# Mutating a minibinder against ATP phosphoribosyltransferase

The starting design is an 89-residue minibinder that rests its second and third helices against a clostridial ATP phosphoribosyltransferase. All structures and binding changes here are computed, not measured.

Target sequence: MQMLKIAVAKGRIAEKVSELLLDTREYRNIINLKSRKLVFTDKDMEVEFFLVKPSDVPVYVGSGAADVGIVGKDVLMETQNQVYEILDLKTCGCRMVLAGPAEKNQVRPIVRKIATKYPKIAAEYFNRKSESVEIIKLDGSIELAPIVGLSDAIVDIVESGRTLKENGLIVYEDICDITARMVVNKVSYKLKNKSINNFVTAVSTTIEGGEALAQNSVMGG

Starting binder: GGSDDDEEAQFKIRMKYIYVLLKLVQKIPANDPAVLMFFKLAGAAEDDEEEELEEGMEEFFEYMEENHPELAEDIAEAKKKYEELKAQQ

Here is the predicted structure of the unmutated complex.
Amino acid sequence: MQMLKIAVAKGRIAEKVSELLLDTREYRNIINLKSRKLVFTDKDMEVEFFLVKPSDVPVYVGSGAADVGIVGKDVLMETQNQVYEILDLKTCGCRMVLAGPAEKNQVRPIVRKIATKYPKIAAEYFNRKSESVEIIKLDGSIELAPIVGLSDAIVDIVESGRTLKENGLIVYEDICDITARMVVNKVSYKLKNKSINNFVTAVSTTIEGGEALAQNSVMGG
Amino acid sequence: GGSDDDEEAQFKIRMKYIYVLLKLVQKIPANDPAVLMFFKLAGAAEDDEEEELEEGMEEFFEYMEENHPELAEDIAEAKKKYEELKAQQ
Repeated sequence: MQMLKIAVAKGRIAEKVSELLLDTREYRNIINLKSRKLVFTDKDMEVEFFLVKPSDVPVYVGSGAADVGIVGKDVLMETQNQVYEILDLKTCGCRMVLAGPAEKNQVRPIVRKIATKYPKIAAEYFNRKSESVEIIKLDGSIELAPIVGLSDAIVDIVESGRTLKENGLIVYEDICDITARMVVNKVSYKLKNKSINNFVTAVSTTIEGGEALAQNSVMGG
Repeated sequence: GGSDDDEEAQFKIRMKYIYVLLKLVQKIPANDPAVLMFFKLAGAAEDDEEEELEEGMEEFFEYMEENHPELAEDIAEAKKKYEELKAQQ
């Protein structure tokens, strides 16, 4: 028996994955987000889903505790785990941005202080710009860093921009687009190839079907 | 209510803890160790790390009382609001 173990990032990604799986025959009734359970097993399909923190997904997959992971590209870009990225789900989109108070965009110190949850992404971005910055890694509520005087600007993800606006911040620059991605353990890819490919095909077919329906709706079907 | 409604309500209460602390943090220098403690607490609150949040809140208030006696009234008020919010959980 070869149980396929799939780690899924909690939150918006888990919601979208659950919706996508409803359109599959094989996986439609396994995840129940109304439950407080974090593990969902189907012994007949030999598949098990784990809802975990987004930052833990690459750890689960890289170590082999999960065979497959679904997580935001932001997490993948920030980590150095040895995984294969095999599918762009083309959903859960947001933007990685440089943001801060409007007045500080016009008058800048020689070395700006940048608060972020993403020190690697930030460092690479400012290196490409040839701008020396001081990067301050924070665990949460990044938008408050300029308010308390800890930083001049932030690097963070933005969906609607409401949180930035409510805290008196504007977007200075777009850094990159982020979507949900599927990753696999390198050993599992070889040893569980058939079950992994079945899952990938089921999900990718659902994504392609949804794209076709959206195009037909726009063109009047 | 439902499980989703209860989780949202608990999250709002945890974030209210963070806004209580924000008022204290705005009264100290940005390079004070308490500022980084505050952001660690904010992360714990967002991630629903109950034990880490409770232990960290105690450590934060102890640090503030020891190192910022000039803010004693503000600290006492923040502790009172924290205990009131905690009782709502």

Binder Leu22, Val25, Phe38 and Phe39 cover a hydrophobic patch around target Leu144 and Val148. Nearby, binder Glu46 meets the target's Gly140–Ser141 loop. Each round mutates the parent sequence, meaning the best design so far, and only predicted improvements carry forward.

## Round 1: Asp4Asn and Glu46Gly

Binder Asp4 grazes target Lys34, while Glu46, on helix 3, lies against target Gly140 and hydrogen-bonds to Ser141. With these mutations, the binder ends up with worse predicted binding. Neither replacement holds a contact, and the lost glutamate hydrogen bonds are the likelier cause.

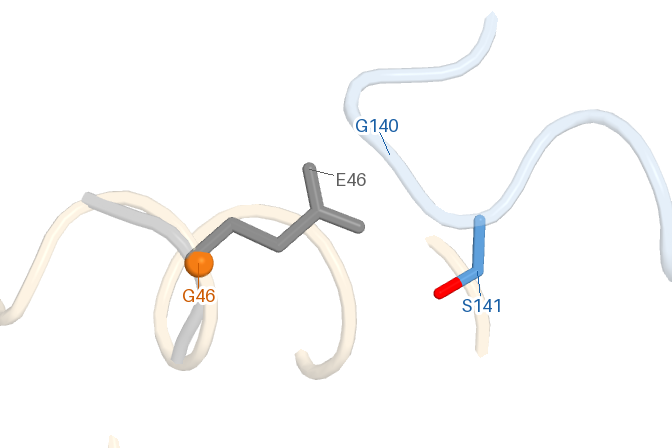
Glu46Gly near target Gly140 and Ser141, with the old side chain gray, the new residue orange and the target blue. Only one of the repeated predictions is pictured each time, with dashes for its possible hydrogen bonds; the text counts only contacts that most of the models share.

## Round 2: Glu46Asp and Glu49Asp

This variant shortens both Glu46 and the binder's loop residue Glu49, which forms a salt bridge with target Lys53. Predicted affinity decreases relative to the parent sequence. Asp46 only brushes the target loop, and Asp49 loses the bridge, suggesting that charge without reach is insufficient.

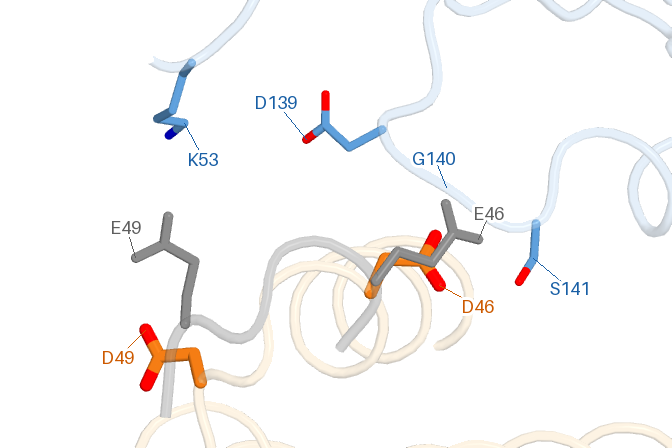
Glu46Asp and Glu49Asp with target Lys53, Gly140 and Ser141.

## Round 3: Ala30Met

The binder is altered at Ala30, a loop residue resting on target Gly149. Its modelled grip loosens. Methionine additionally reaches target Val148 and Leu150, so the contacts don't explain the loss.

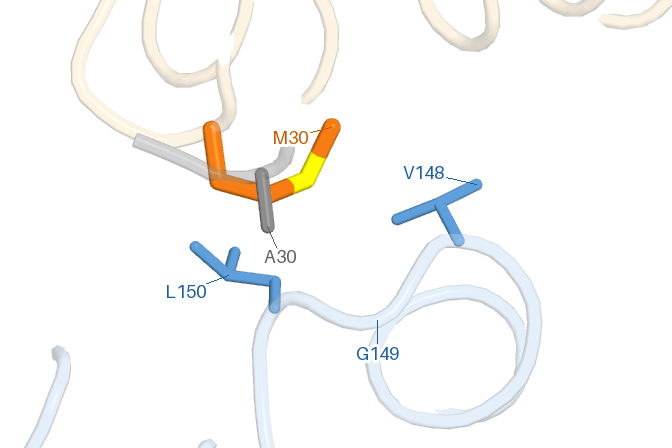
Ala30Met beside target Val148, Gly149 and Leu150.

## Round 4: Gln26Lys and Ala30Arg

Binder Gln26, on helix 2, skims target Ile147 and Val148, and Ala30 sits on target Gly149. The short version: binding is predicted to worsen. Lys26 grazes only Ile147, while Arg30 hydrogen-bonds to the Gly149 backbone. Long, charged side chains may suit this nonpolar edge poorly.

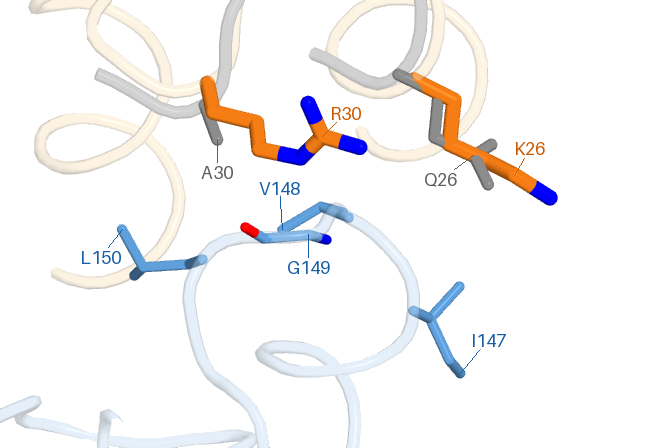
Gln26Lys and Ala30Arg along target Ile147 to Leu150.

## Round 5: Phe38Met and Ala42Gly

On binder helix 3, Phe38 leans on target Leu144, and Ala42 lightly touches target Gly140 and Ser141. As for this pair, the binder ends up binding better in the prediction, and both mutations enter the parent sequence.

Met38 still covers Leu144, but the pose shifts. Binder Tyr19 gains a hydrogen bond to target Asn167, binder Phe39 a backbone hydrogen bond to target Gly140, and binder Glu46 a salt bridge to target Lys117. The binder gives up packing by Ala30 and Val35, and Glu46's bond to the Ser141 side chain. Less bulk plausibly lets the helix settle differently, though neither mutation can be credited alone.

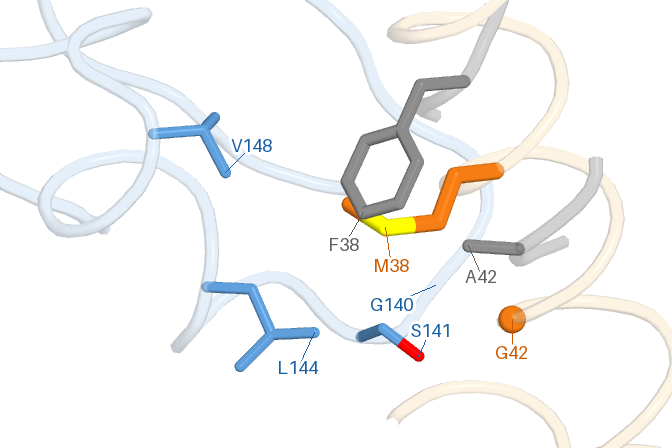
Phe38Met and Ala42Gly facing target Gly140, Ser141, Leu144 and Val148.

## Round 6: Gln10Arg

This variant replaces a glutamine on binder helix 1 that has no stable target contact. Computed affinity roughly matches the parent's, so the mutation is dropped. Arg10 lies near target Arg36, a like charge, at no apparent cost.

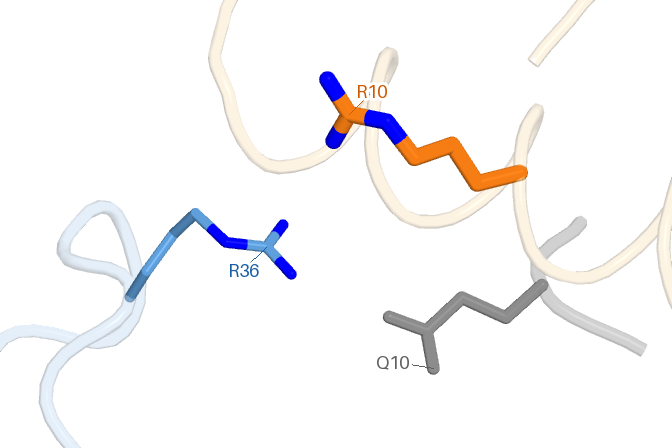
Gln10Arg near target Arg36, with the old binder overlaid on the new pose.

## Round 7: Phe39Tyr

The binder gains a hydroxyl on Phe39, whose ring nestles among target Leu138, Ser141, Leu144, Ala145, Val148 and Leu150. Its predicted grip loosens sharply, and no reliable pose emerges. The likely problem is burying a polar group in a largely hydrophobic pocket.

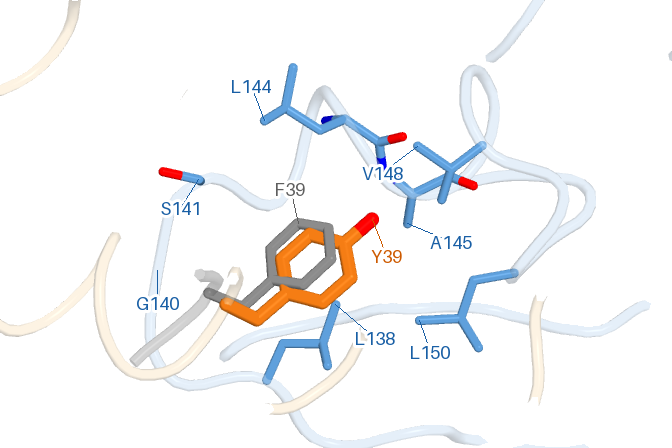
Phe39Tyr among target Leu138, Leu144, Ala145, Val148 and Leu150.

## Round 8: Glu8Lys and Phe39Leu

Binder Glu8, on helix 1, has no lasting contact, while Phe39 fills that same pocket. In short, expect much worse binding. The binder cannot be placed with confidence. Leucine probably underfills the pocket, although the charge reversal could contribute.

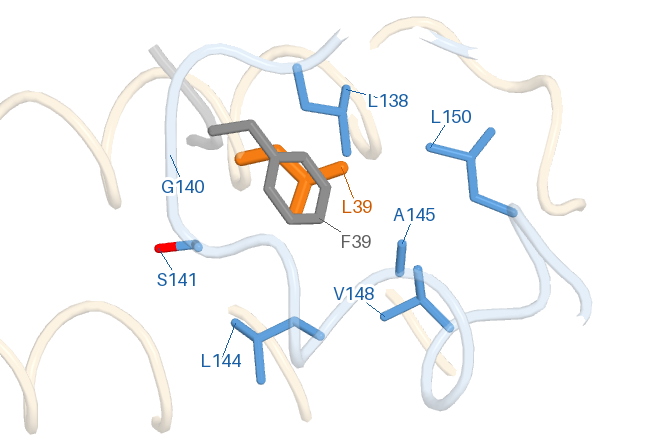
Phe39Leu among target Leu138, Leu144, Ala145, Val148 and Leu150.

## Round 9: Leu36Ser

Leu36, on binder helix 3, brushes target Leu138 and Leu150. With serine there, the binder ends up with about the same predicted binding, and the parent stays. Ser36 makes no regular contact, while binder Glu49 pairs with target Lys53. This leucine seems peripheral to the pocket.

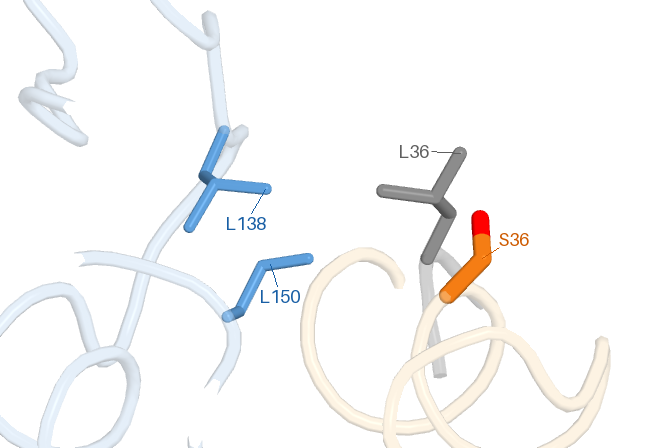
Leu36Ser near target Leu138 and Leu150.

## Round 10: Tyr19Phe and Asp47Asn

Binder Tyr19, on helix 2, touches target Leu144 and hydrogen-bonds to Asn167, while binder Asp47, on helix 3, rests against target Lys53. The variant's predicted affinity falls below the parent's. Phe19 disengages and Asn47 only grazes Lys53. Losing either the hydroxyl or the negative charge could be responsible.

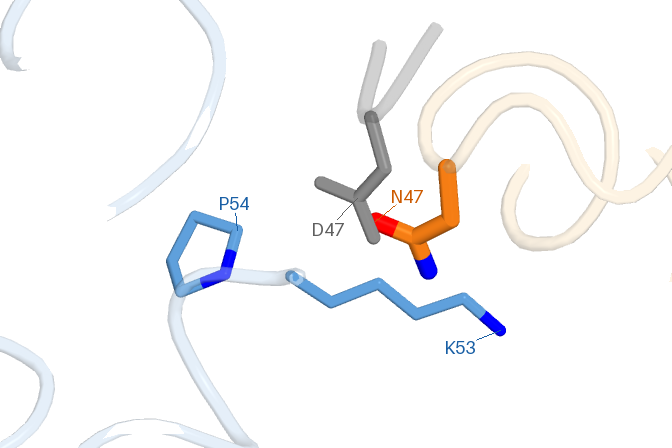
Asp47Asn beside target Lys53 and Pro54.

## Round 11: Leu22Phe and Met38Phe

The binder is altered at Leu22 and Met38, both pressed against target Leu144. Its computed grip weakens. Both rings contact Leu144, and Phe22 also reaches target Ile147 and Val148, but the polar contacts gained in round 5 disappear. Extra bulk may undo that seating.

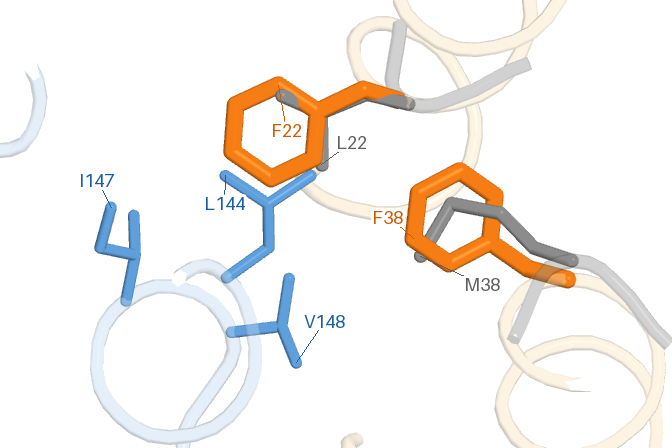
Leu22Phe and Met38Phe with target Leu144, Ile147 and Val148.

## Round 12: Ile18Leu

Ile18, on binder helix 2, makes glancing contact with target Ser141 and Leu144. The short version: much worse predicted binding. Leu18 brushes only Ser141, and binder Tyr19 loses its bond to target Asn167. Isoleucine's shape may help position the helix, though the contacts hardly explain so large a drop.

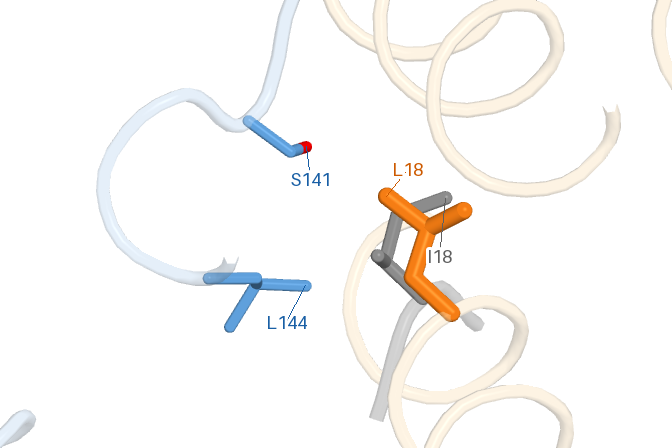
Ile18Leu near target Ser141 and Leu144.

## Round 13: Gly43Gln

Gly43, on binder helix 3, just meets target Asp139 and Gly140. With glutamine there, the binder ends up with far worse predicted binding. No dependable pose is found, suggesting that there is no room for a long side chain against this loop.

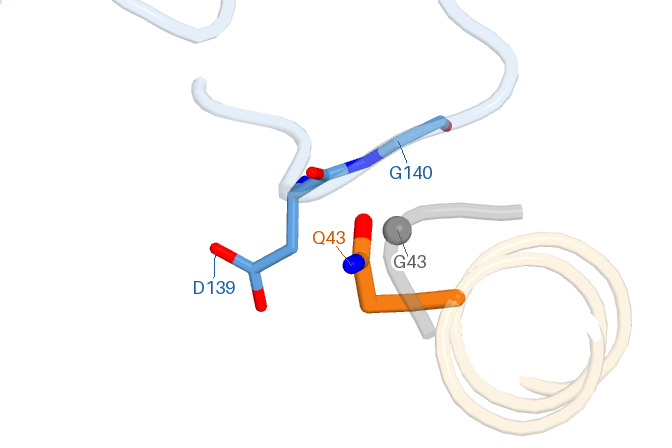
Gly43Gln opposite target Asp139 and Gly140.

## Round 14: Met15Arg

This variant replaces Met15, on binder helix 2, which skims target Ser141. Predicted affinity increases, and the mutation joins the parent sequence. Arg15 lightly contacts target Glu143, and the pose shifts, bringing binder Asp5 and Asp6 near the similarly charged target Glu159. Attraction to Glu143 may explain the gain, but the contact is tenuous.

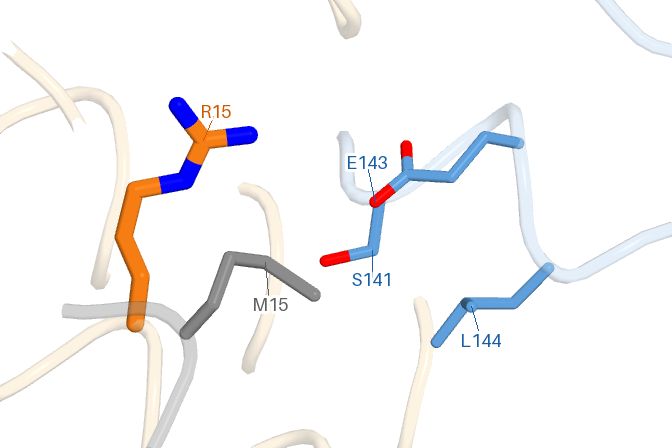
Met15Arg with target Ser141, Glu143 and Leu144.

## Round 15: Asp4Ser and Asp48Gly

The binder is altered at loop residues Asp4, now skimming the target around Glu159 and Arg162, and Asp48, which grazes target Lys10. Its modelled grip stays about the same, and neither mutation is kept. In a shifted pose, Ser4 brushes target Glu15 and Gly48 sits free, so these aspartates look dispensable.

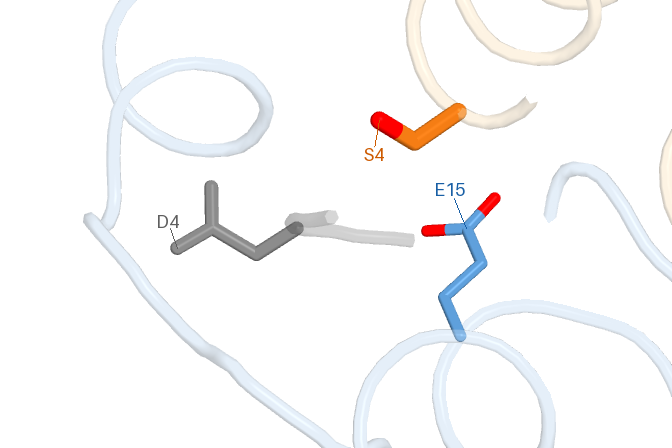
Asp4Ser near target Glu15, with the old binder overlaid on the new pose.

## Round 16: Tyr19Ala and Gln26Tyr

Binder Tyr19 now hydrogen-bonds to target Glu143 and Asn167 while covering Leu144, and binder Gln26 grazes target Ile147. In brief, expect far weaker binding. Tyr26 settles against Ile147, but Ala19 keeps none of the tyrosine's contacts. That loss is the likelier cause, consistent with round 10, although neither round isolates it.

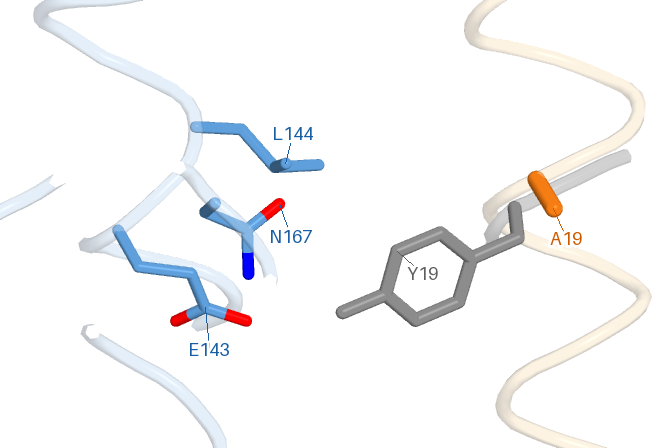
Tyr19Ala with target Glu143, Leu144 and Asn167.

## Round 17: Glu46Ser

Binder Glu46 pairs with target Lys117, lies against Gly140 and hydrogen-bonds to the Ser141 backbone. With serine instead, the binder ends up with worse computed binding. Ser46 holds none of these contacts, presumably lacking both reach and charge.

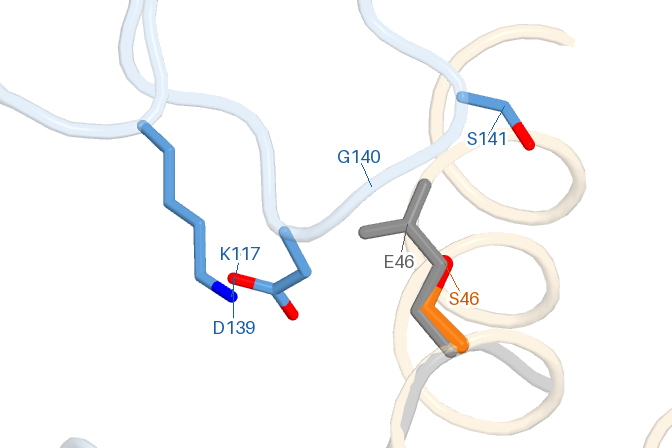
Glu46Ser near target Lys117, Gly140 and Ser141.

## Round 18: Asp6Asn and Glu8Met

On binder helix 1, Asp6 and Glu8 sit near target Glu159 and Glu15, respectively. The variant's predicted affinity about matches that of the parent, which is retained. The pose shifts and those like-charge pairings vanish, suggesting that they cost little.

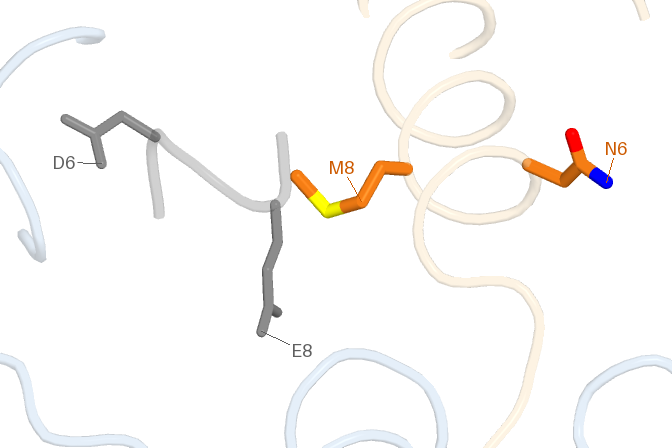
Asp6Asn and Glu8Met, with the old binder overlaid on the new pose and no target residue close enough to draw.

## What this target wants from a binder

The best design comes from round 14 and carries Met15Arg, Phe38Met and Ala42Gly. It is predicted to bind far better than the start, with a confidently modelled interface.

Final binder: GGSDDDEEAQFKIRRKYIYVLLKLVQKIPANDPAVLMMFKLGGAAEDDEEEELEEGMEEFFEYMEENHPELAEDIAEAKKKYEELKAQQ

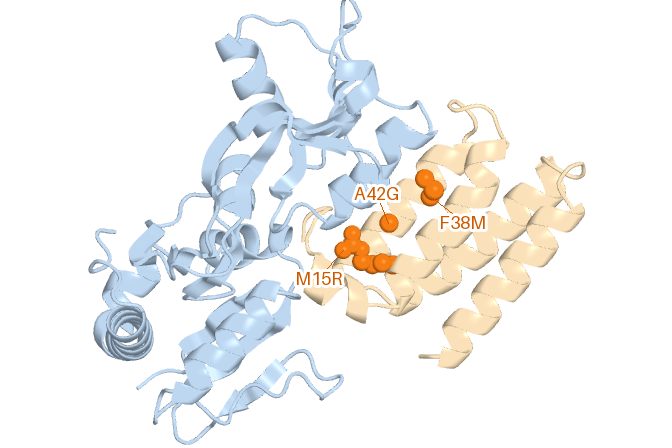
The final complex, with the target pale blue, the binder pale orange and the mutated side chains as orange spheres.

The predictions favor phenylalanine at binder position 39, in the pocket lined by target Leu138, Leu144 and Val148, with moderately sized hydrophobic neighbors: Ile18, Leu22, Val25 and Met38. Facing the target's Gly140 loop, they favor glycine at binder position 43, and at 42 when paired with Met38.

Around that core, they prefer binder Glu46 reaching target Lys117 and the Ser141 backbone, binder Arg15 near target Glu143, and probably binder Tyr19 bonding to target Glu143 and Asn167.

They argue against tyrosine or leucine at binder position 39, leucine at 18, a long side chain at 30 or 43, a shorter one at 46, and phenylalanines at both 22 and 38. Removing acidic residues near the binder's N-terminus brings no predicted gain in the combinations tried.